Designing a minibinder against a DinB family protein

How can a small protein grip a surface where charged groups, aromatic rings and loop backbone lie side by side? The target, a DinB family protein from Bacteroidota, poses this problem: covering its rings is favorable, but polar groups that lose their water need new partners. The binding verdicts here rest on assessing predicted structures, so both structures and outcomes are computed rather than measured.

Target sequence: MSKDIVTPQEWIANWQSNRRLTRKVIEAFPEKELFEFSIGGMRPFANIVDELVYLTDLSIKQISENQVIEFCDFVGYAGKTKAEILAHWDKTTALIEKFGKETSQEKYREIFNMFGMYNYALIENLIYLLENEIHHRGQGYVYLRALGIEPPAFYGEY

Starting binder, 86 residues: GFRYDFDLDELKERLSRNGNYEVKIKKAESNFPSFNDAAGPTYFFFIRDKRTGKIYKAAAVYDEDRGFTFYAREEFRDVLDELLRR

This is the structural model for those sequences.
């Protein structure tokens, strides 16, 4: 308490701001290219978004159920249309909001064994989810530029 | 759980030589989230110990630079240790 730098509410707001920007990047892809276009043997952006949704949904599930879900037990999401991809994104955004309202400040510093392999403070595991999203959003910017599409402004309010 | 890098052909050979195990390999569905940046397949391994009937499950993720990596529960170590013995 005396050493707080960022409140849970500020953390959640920052995460949600980033998710709004990532959503705009998804929206900017034409339907076909979202599923089919990639560079250098990398994944199409739809598959990247499936990862982002899946990892976040499972992380929140593990925390809320106090149950470890190992990588070998992953099932996966598979969006078949841009509308489904966006719906999965929005469902995850709502889960993050609910998580933020229900999770006490003390919980963020407790050790949590994410996916049975990442035994770190909960906040460190959540920061990774955002770091991974930002990394992959950057790949989306490169894809859009390669398609001749101007991405959302990188710097601004979201 | 744990992570282990392996050569797929070598593992298949060792499983073939070791009569104690039966292996089924299932490719993950298209659009299944990858554990790496490169487009590469994910496989699920179901390894049955014929002696006990116990089934070990692992997820094998392909990386063009490193080959396959298992992600599995700690109990899978016993299987790997046995297969890696001379």
């Amino acid at each position: 308490m005396s050493k707080d730098i960022v409140t849970p509410q500020e953390w959640i707001a920052n995460w949600q701001s980033n998710r709004r920007l990532t959503r705009k990047v998804i929206e900017a892809f034409p339907e076909k290219e979202l599923f089919e276009f990639s560079i250098g043997g990398m994944r199409p952006f739809a598959n990247i978004v499936d990862e982002l949704v899946y990892l976040t949904d499972l992380s929140i599930k593990q925390i809320s159920e106090n149950q470890v879900i190992e990588f070998c037990d992953f099932v996966g999401y598979a969006g078949k249309t841009k509308a489904e991809i966006l719906a999965h994104w929005d469902k995850t955004t709502a889960l993050i909001e609910k998580f933020g309202k229900e999770t006490s400040q003390e919980k963020y510093r407790e050790i949590f064994n994410m996916f049975g392999m990442y035994n770190y403070a909960l906040i460190e595991n959540l920061i990774y989810l955002l770091e991974n999203e930002i990394h992959h959003r950057g790949q989306g910017y490169v894809y859009l530029r390669a398609l001749g599409i101007e991405p959302p402004a990188f710097y601004g309010e979201y | 759980g744990f992570r282990y890098d392996f050569d797929l052909d070598e593992l298949k050979e060792r499983l073939s030589r070791n009569g104690n195990y039966e292996v089924k390999i299932k490719k993950a569905e298209s659009n299944f989230p990858s554990f790496n940046d490169a487009a590469g397949p994910t496989y699920f391994f179901f390894i049955r110990d014929k002696r006990t009937g116990k089934i070990y499950k692992a997820a094998a993720v392909y990386d063009e630079d490193r080959g396959f990596t298992f992600y599995a529960r700690e109990e899978f170590r016993d299987v790997l240790d046995e297969l890696l013995r001379r």

In the starting model, binder loop residues Phe32 and Phe35 rest on target Phe74 and Phe71, Ser34 and Ala39 lie against target Arg43, and Asp37 hydrogen-bonds to target His135. Binder strands add further contacts around target Phe71 and Cys72. This design is the current lead, and each variant is built on and compared with the lead of the moment.

N31L+K57E is expected to hurt greatly. Binder Asn31, in a loop, only grazes target Asn47, while Lys57, on a strand, lies against target Cys72 and hydrogen-bonds to its backbone. The variant has no reliable pose. Glutamate cannot replace lysine as a hydrogen-bond donor, a plausible cost, although the two changes cannot be separated.

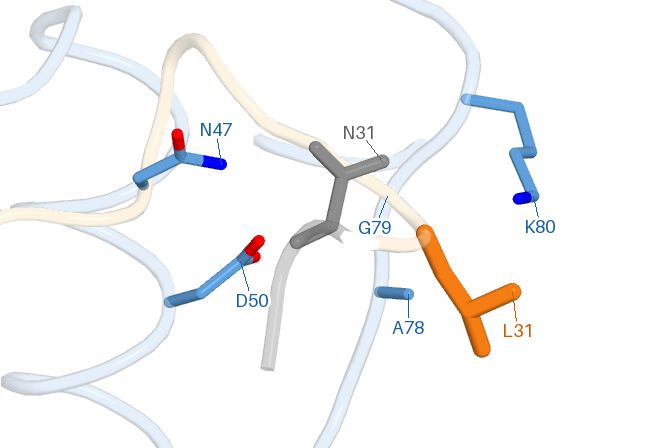
N31L overlaid on the earlier pose near target Asn47 and Asp50, with the old side chain gray, the new one orange and target residues blue. These views use one predicted model apiece and draw its polar contacts as dashes; the description keeps to bonds found in a majority of the models.

For N36D, the predicted effect is negative. Loop residue Asn36 of the binder scarcely reaches target Arg43, and with aspartate the binder cannot be placed confidently. So faint a contact does not explain the result.

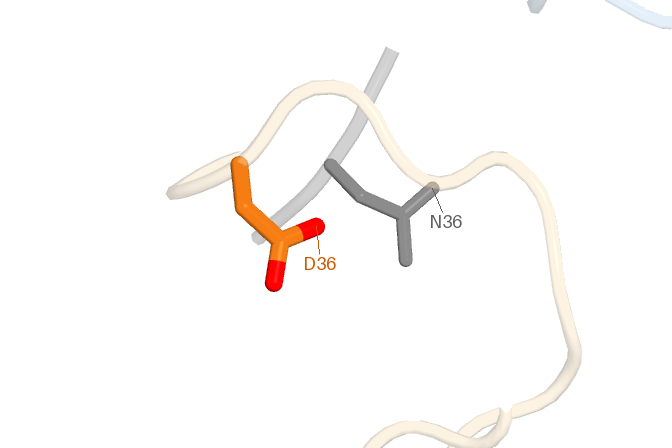
N36D overlaid on the earlier pose, with no target residue close enough to draw.

F44W+A59L is predicted to destabilize the complex severely. Both binder positions lie on strands, Phe44 brushing target Cys72 and Phe74, and Ala59 brushing target Phe71 and Cys72. No dependable pose remains, perhaps because two larger side chains crowd the same patch.

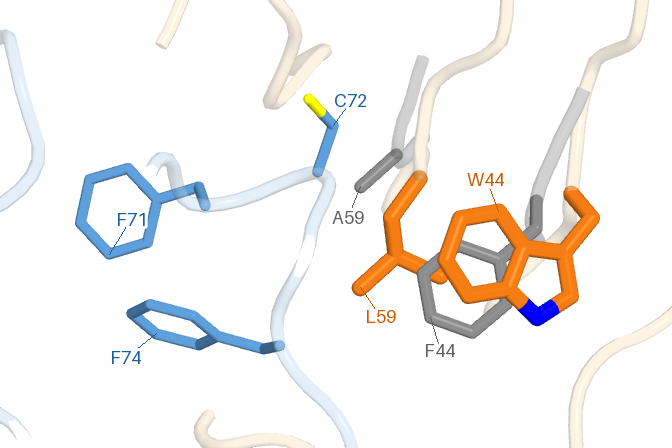
F44W+A59L overlaid on the earlier pose beside target Phe71, Cys72 and Phe74.

With N36D+A39Y, the modelled interaction gets weaker. A large ring replaces the binder methyl group that rests on target Arg43, and the pose becomes uncertain. Since N36D is unfavorable alone, tyrosine cannot be singled out.

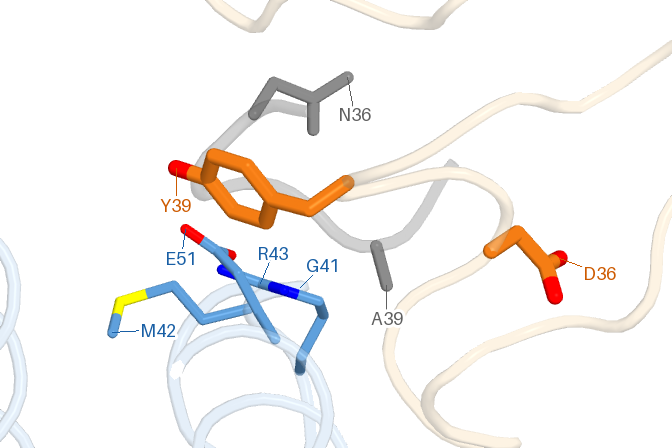
N36D+A39Y overlaid on the earlier pose near target Gly41, Met42, Arg43 and Glu51.

F2S+A39T is expected to be a weaker binder. It removes a ring from the binder's first strand, where Phe2 skims target Met117, and puts a branched side chain beside target Arg43. Without a trustworthy pose, either change could be responsible.

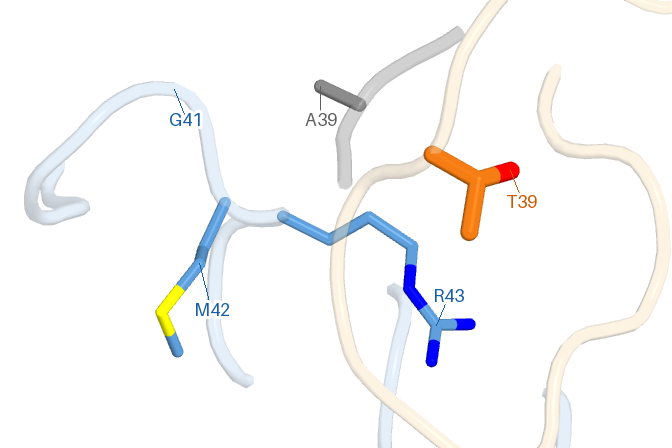
A39T overlaid on the earlier pose beside target Gly41, Met42 and Arg43.

A39D is predicted to stabilize the complex greatly. Where alanine meets only target Arg43, aspartate also lies against Met42 and forms a backbone-to-backbone hydrogen bond with Gly41. Binder Ser30 gains hydrogen bonds to target Asn47 and Asp50, while the binder's Asp37 loses target His135 and its Tyr71 loses target Met117. A short acidic side chain may suit the positive surroundings of Arg43 and help settle the loop, although Asp39 shows no salt bridge. This variant becomes the current lead.

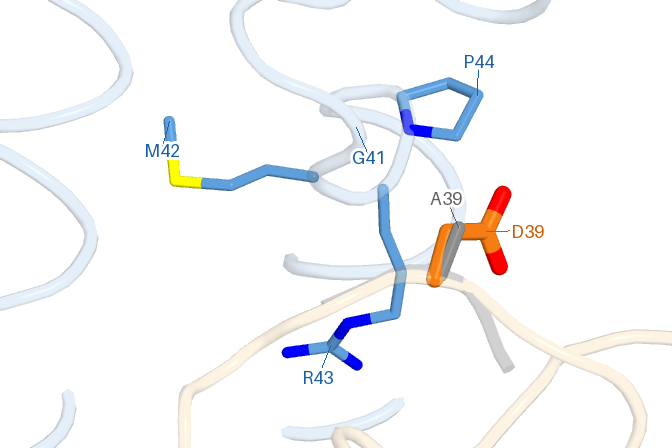
A39D beside target Gly41, Met42, Arg43 and Pro44.

P33F+E64P is expected to help. In the binder loop, Pro33 lies against target Arg43 and Glu51, whereas phenylalanine reaches target Phe71, pairing ring with ring. Neighboring Phe32 leaves target Phe74 for Asp50 and gains a backbone hydrogen bond to Arg43, while binder Asp37 loses a salt bridge with that arginine. Binder position 64 has no lasting target contact either way, but proline could stiffen its loop, so the credit cannot be assigned. Both changes enter the current lead.

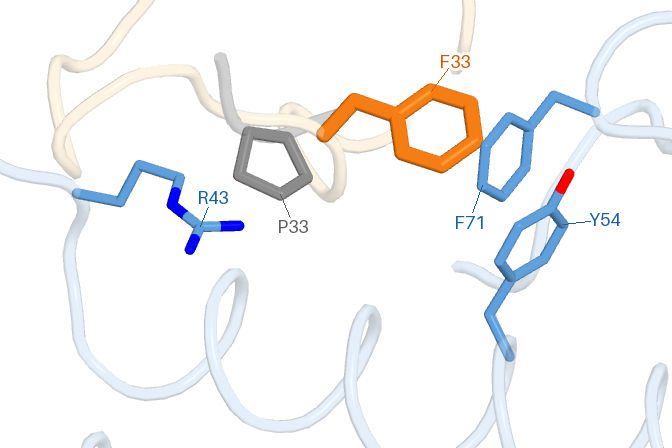
P33F near target Arg43, Tyr54 and Phe71, with the old binder overlaid on the new pose.

The modelled interaction gets much weaker with E29M+K57A. Binder Glu29, in a loop, lightly touches target Ala78 and Lys80, and Lys57 rests on target Cys72. The variant gives up both charges and has no convincing pose. Both replacements of Lys57 accompany large predicted losses, but neither is tested alone.

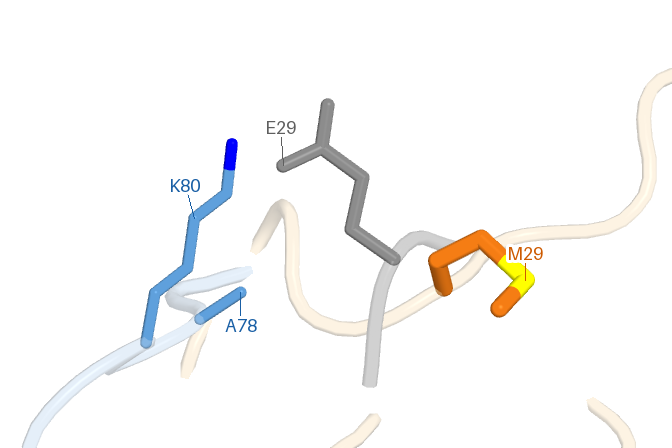
E29M overlaid on the earlier pose near target Ala78 and Lys80.

For R3H+Y71M, the predicted effect is positive. On the binder's strands, His3 gives up arginine's faint contact with target Met117, and Met71 keeps target Phe71, where tyrosine touches both Phe71 and Met117. Binder Phe44 shifts from target Phe74 toward Phe71 and Cys72, and binder Phe32 gains target Tyr77. Flexible methionine may let nearby rings settle better, though its effect is not isolated. The current lead takes on both changes.

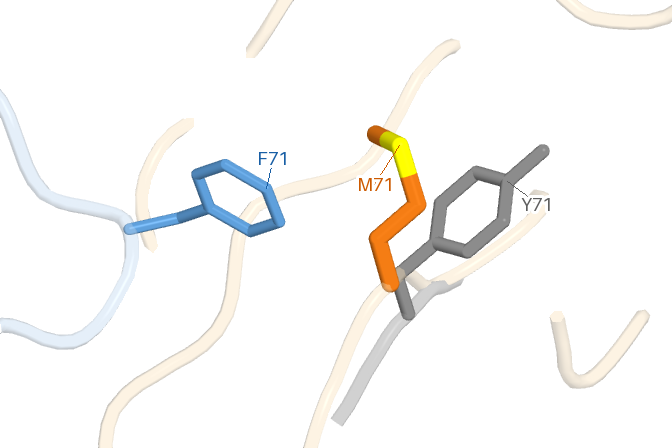
Y71M beside target Phe71, with the old binder overlaid on the new pose.

K26H+F32R is expected to be a far weaker binder. In the current lead, strand residue Lys26 forms a salt bridge with target Asp73, and Phe32 nestles against target Asp50, Tyr54 and Tyr77. No reliable pose emerges. Mostly neutral histidine is a poor salt-bridge partner, and arginine brings a charge between the tyrosines, so either could contribute.

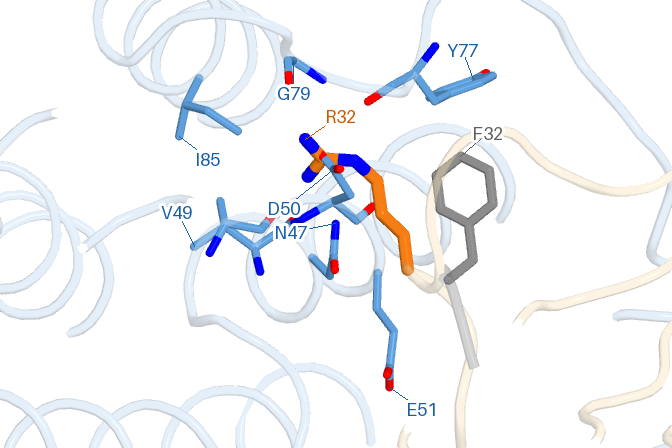
F32R overlaid on the earlier pose near target Asp50, Glu51 and Tyr77.

E29R+D39P is expected to hurt badly. Binder Glu29 now hydrogen-bonds to the backbone of target Gly76, Tyr77 and Ala78, while Asp39 holds target Gly41. The variant cannot be placed with confidence. Arginine cannot accept hydrogen bonds as a carboxylate does, and proline restricts the backbone and lacks its NH, so both anchors may be disturbed.

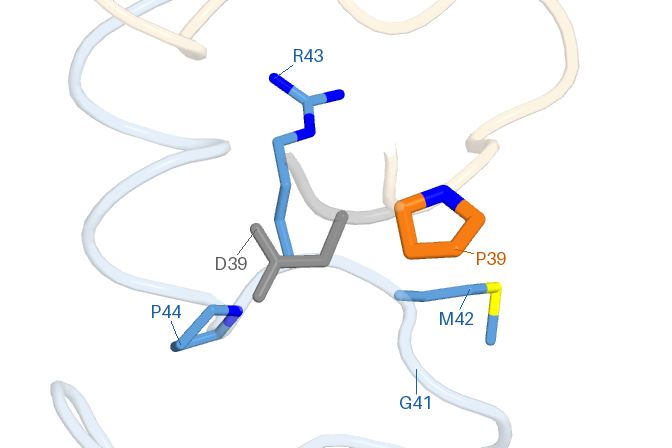
D39P beside target Gly41, Met42, Arg43 and Pro44.

F32V+A72F is predicted to destabilize the complex. Binder Val32 keeps phenylalanine's partners and adds target Glu51, while binder loop position 72 only grazes target Met117 before and after. Binder Glu29 gains contacts with target Tyr77, but the binder loses its hydrogen bonds from Ser30 to target Asn47 and from Asp37 to target His135. Valine may touch the same residues while filling the space less well, though A72F could share the blame.

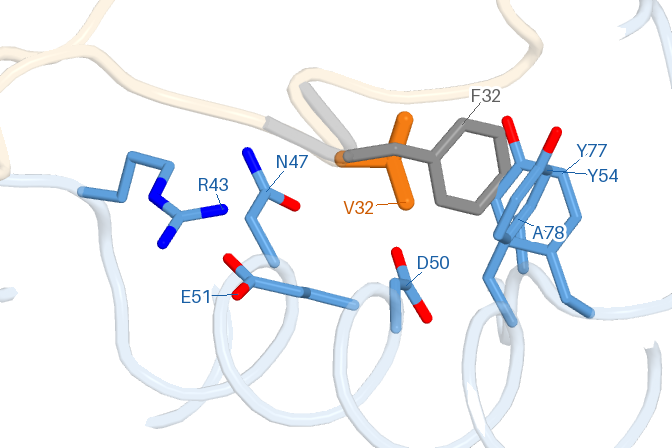
F32V among target Arg43, Asp50, Glu51, Tyr54 and Tyr77.

The predicted effect of F32K is strongly negative. The binder ring that meets target Asp50, Tyr54 and Tyr77 is gone, and no dependable pose remains. This single change isolates the position: despite the nearby acids, a flexible positive side chain apparently cannot stand in for a flat nonpolar one.

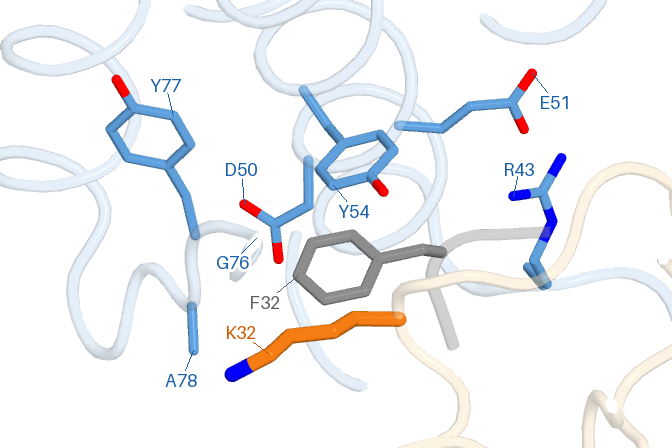
F32K near target Asp50, Glu51, Tyr54 and Tyr77.

With D39H+R73E, the modelled interaction gets far weaker. Binder His39 keeps target Met42 but loses Arg43 and the Gly41 hydrogen bond. In another binder loop, Arg73 lies against target Glu70 and Gly116, whereas glutamate meets Gly116 and Met117, possibly repelled by Glu70. Binder Asp37 also loses target His135. Either change could account for the decline.

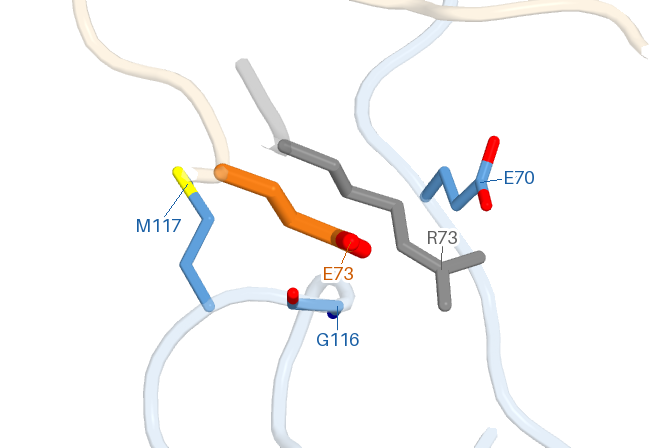
R73E near target Glu70, Gly116 and Met117.

F32W+D39Q is predicted to destabilize the complex sharply. Binder Trp32 keeps target Asp50 and reaches Phe74, but loses both tyrosines and the backbone bond to Arg43. Binder Gln39 retains target Gly41 and Arg43 but loses Met42. Binder Ser30 releases target Asn47, and a salt bridge gained between binder Asp37 and target Arg43 does not compensate. The larger ring may fit poorly, although the loss of aspartate's charge may also matter.

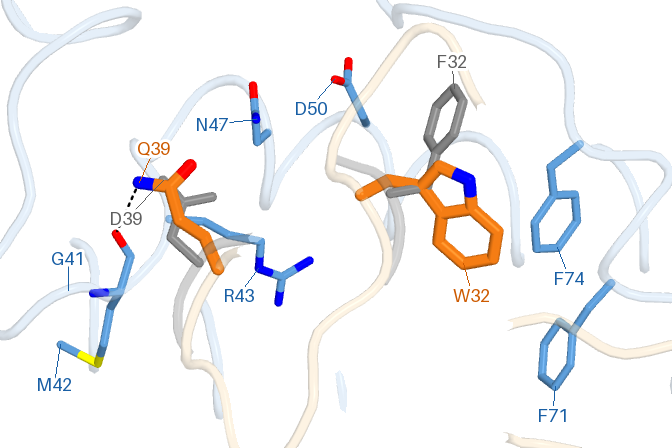
F32W+D39Q near target Gly41, Met42, Arg43, Asp50 and Phe74.

The best design overall carries R3H+P33F+A39D+E64P+Y71M. It has a confidently modelled interface and is expected to be a much stronger binder than the start.

Final binder: GFHYDFDLDELKERLSRNGNYEVKIKKAESNFFSFNDADGPTYFFFIRDKRTGKIYKAAAVYDPDRGFTFMAREEFRDVLDELLRR

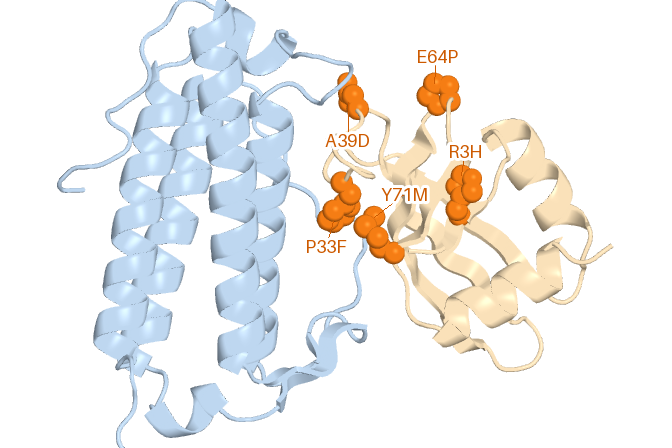
The final complex, with the target pale blue, the binder pale orange and side chains that differ from the start as orange spheres.

The predictions favor a binder loop with an aromatic middle and polar anchors on either side. Phe32 meets target Tyr54 and Tyr77, and Phe33 meets target Tyr54, Leu55 and Phe71. On one side, binder Glu29 bonds to the target backbone from Gly76 to Ala78, and Ser30 to target Asn47 and Asp50. On the other, binder Ser34 bonds to target Arg43, Asp37 to target His135 and Gln139, and Asp39, the only isolated predicted gain, to target Gly41. Around target Phe71 and Cys72, the favored design offers nonpolar Phe44, Phe46, Ala59 and Met71, with positive Lys26 and Arg73 facing target Asp73 and Glu70.

The predictions argue most directly against lysine at binder position 32 and aspartate at 36. On the less certain evidence of paired changes, they also discourage other replacements of Phe32 or Asp39, added bulk at 44 and 59 together, and removing or reversing the charges at 26, 29, 57 and 73.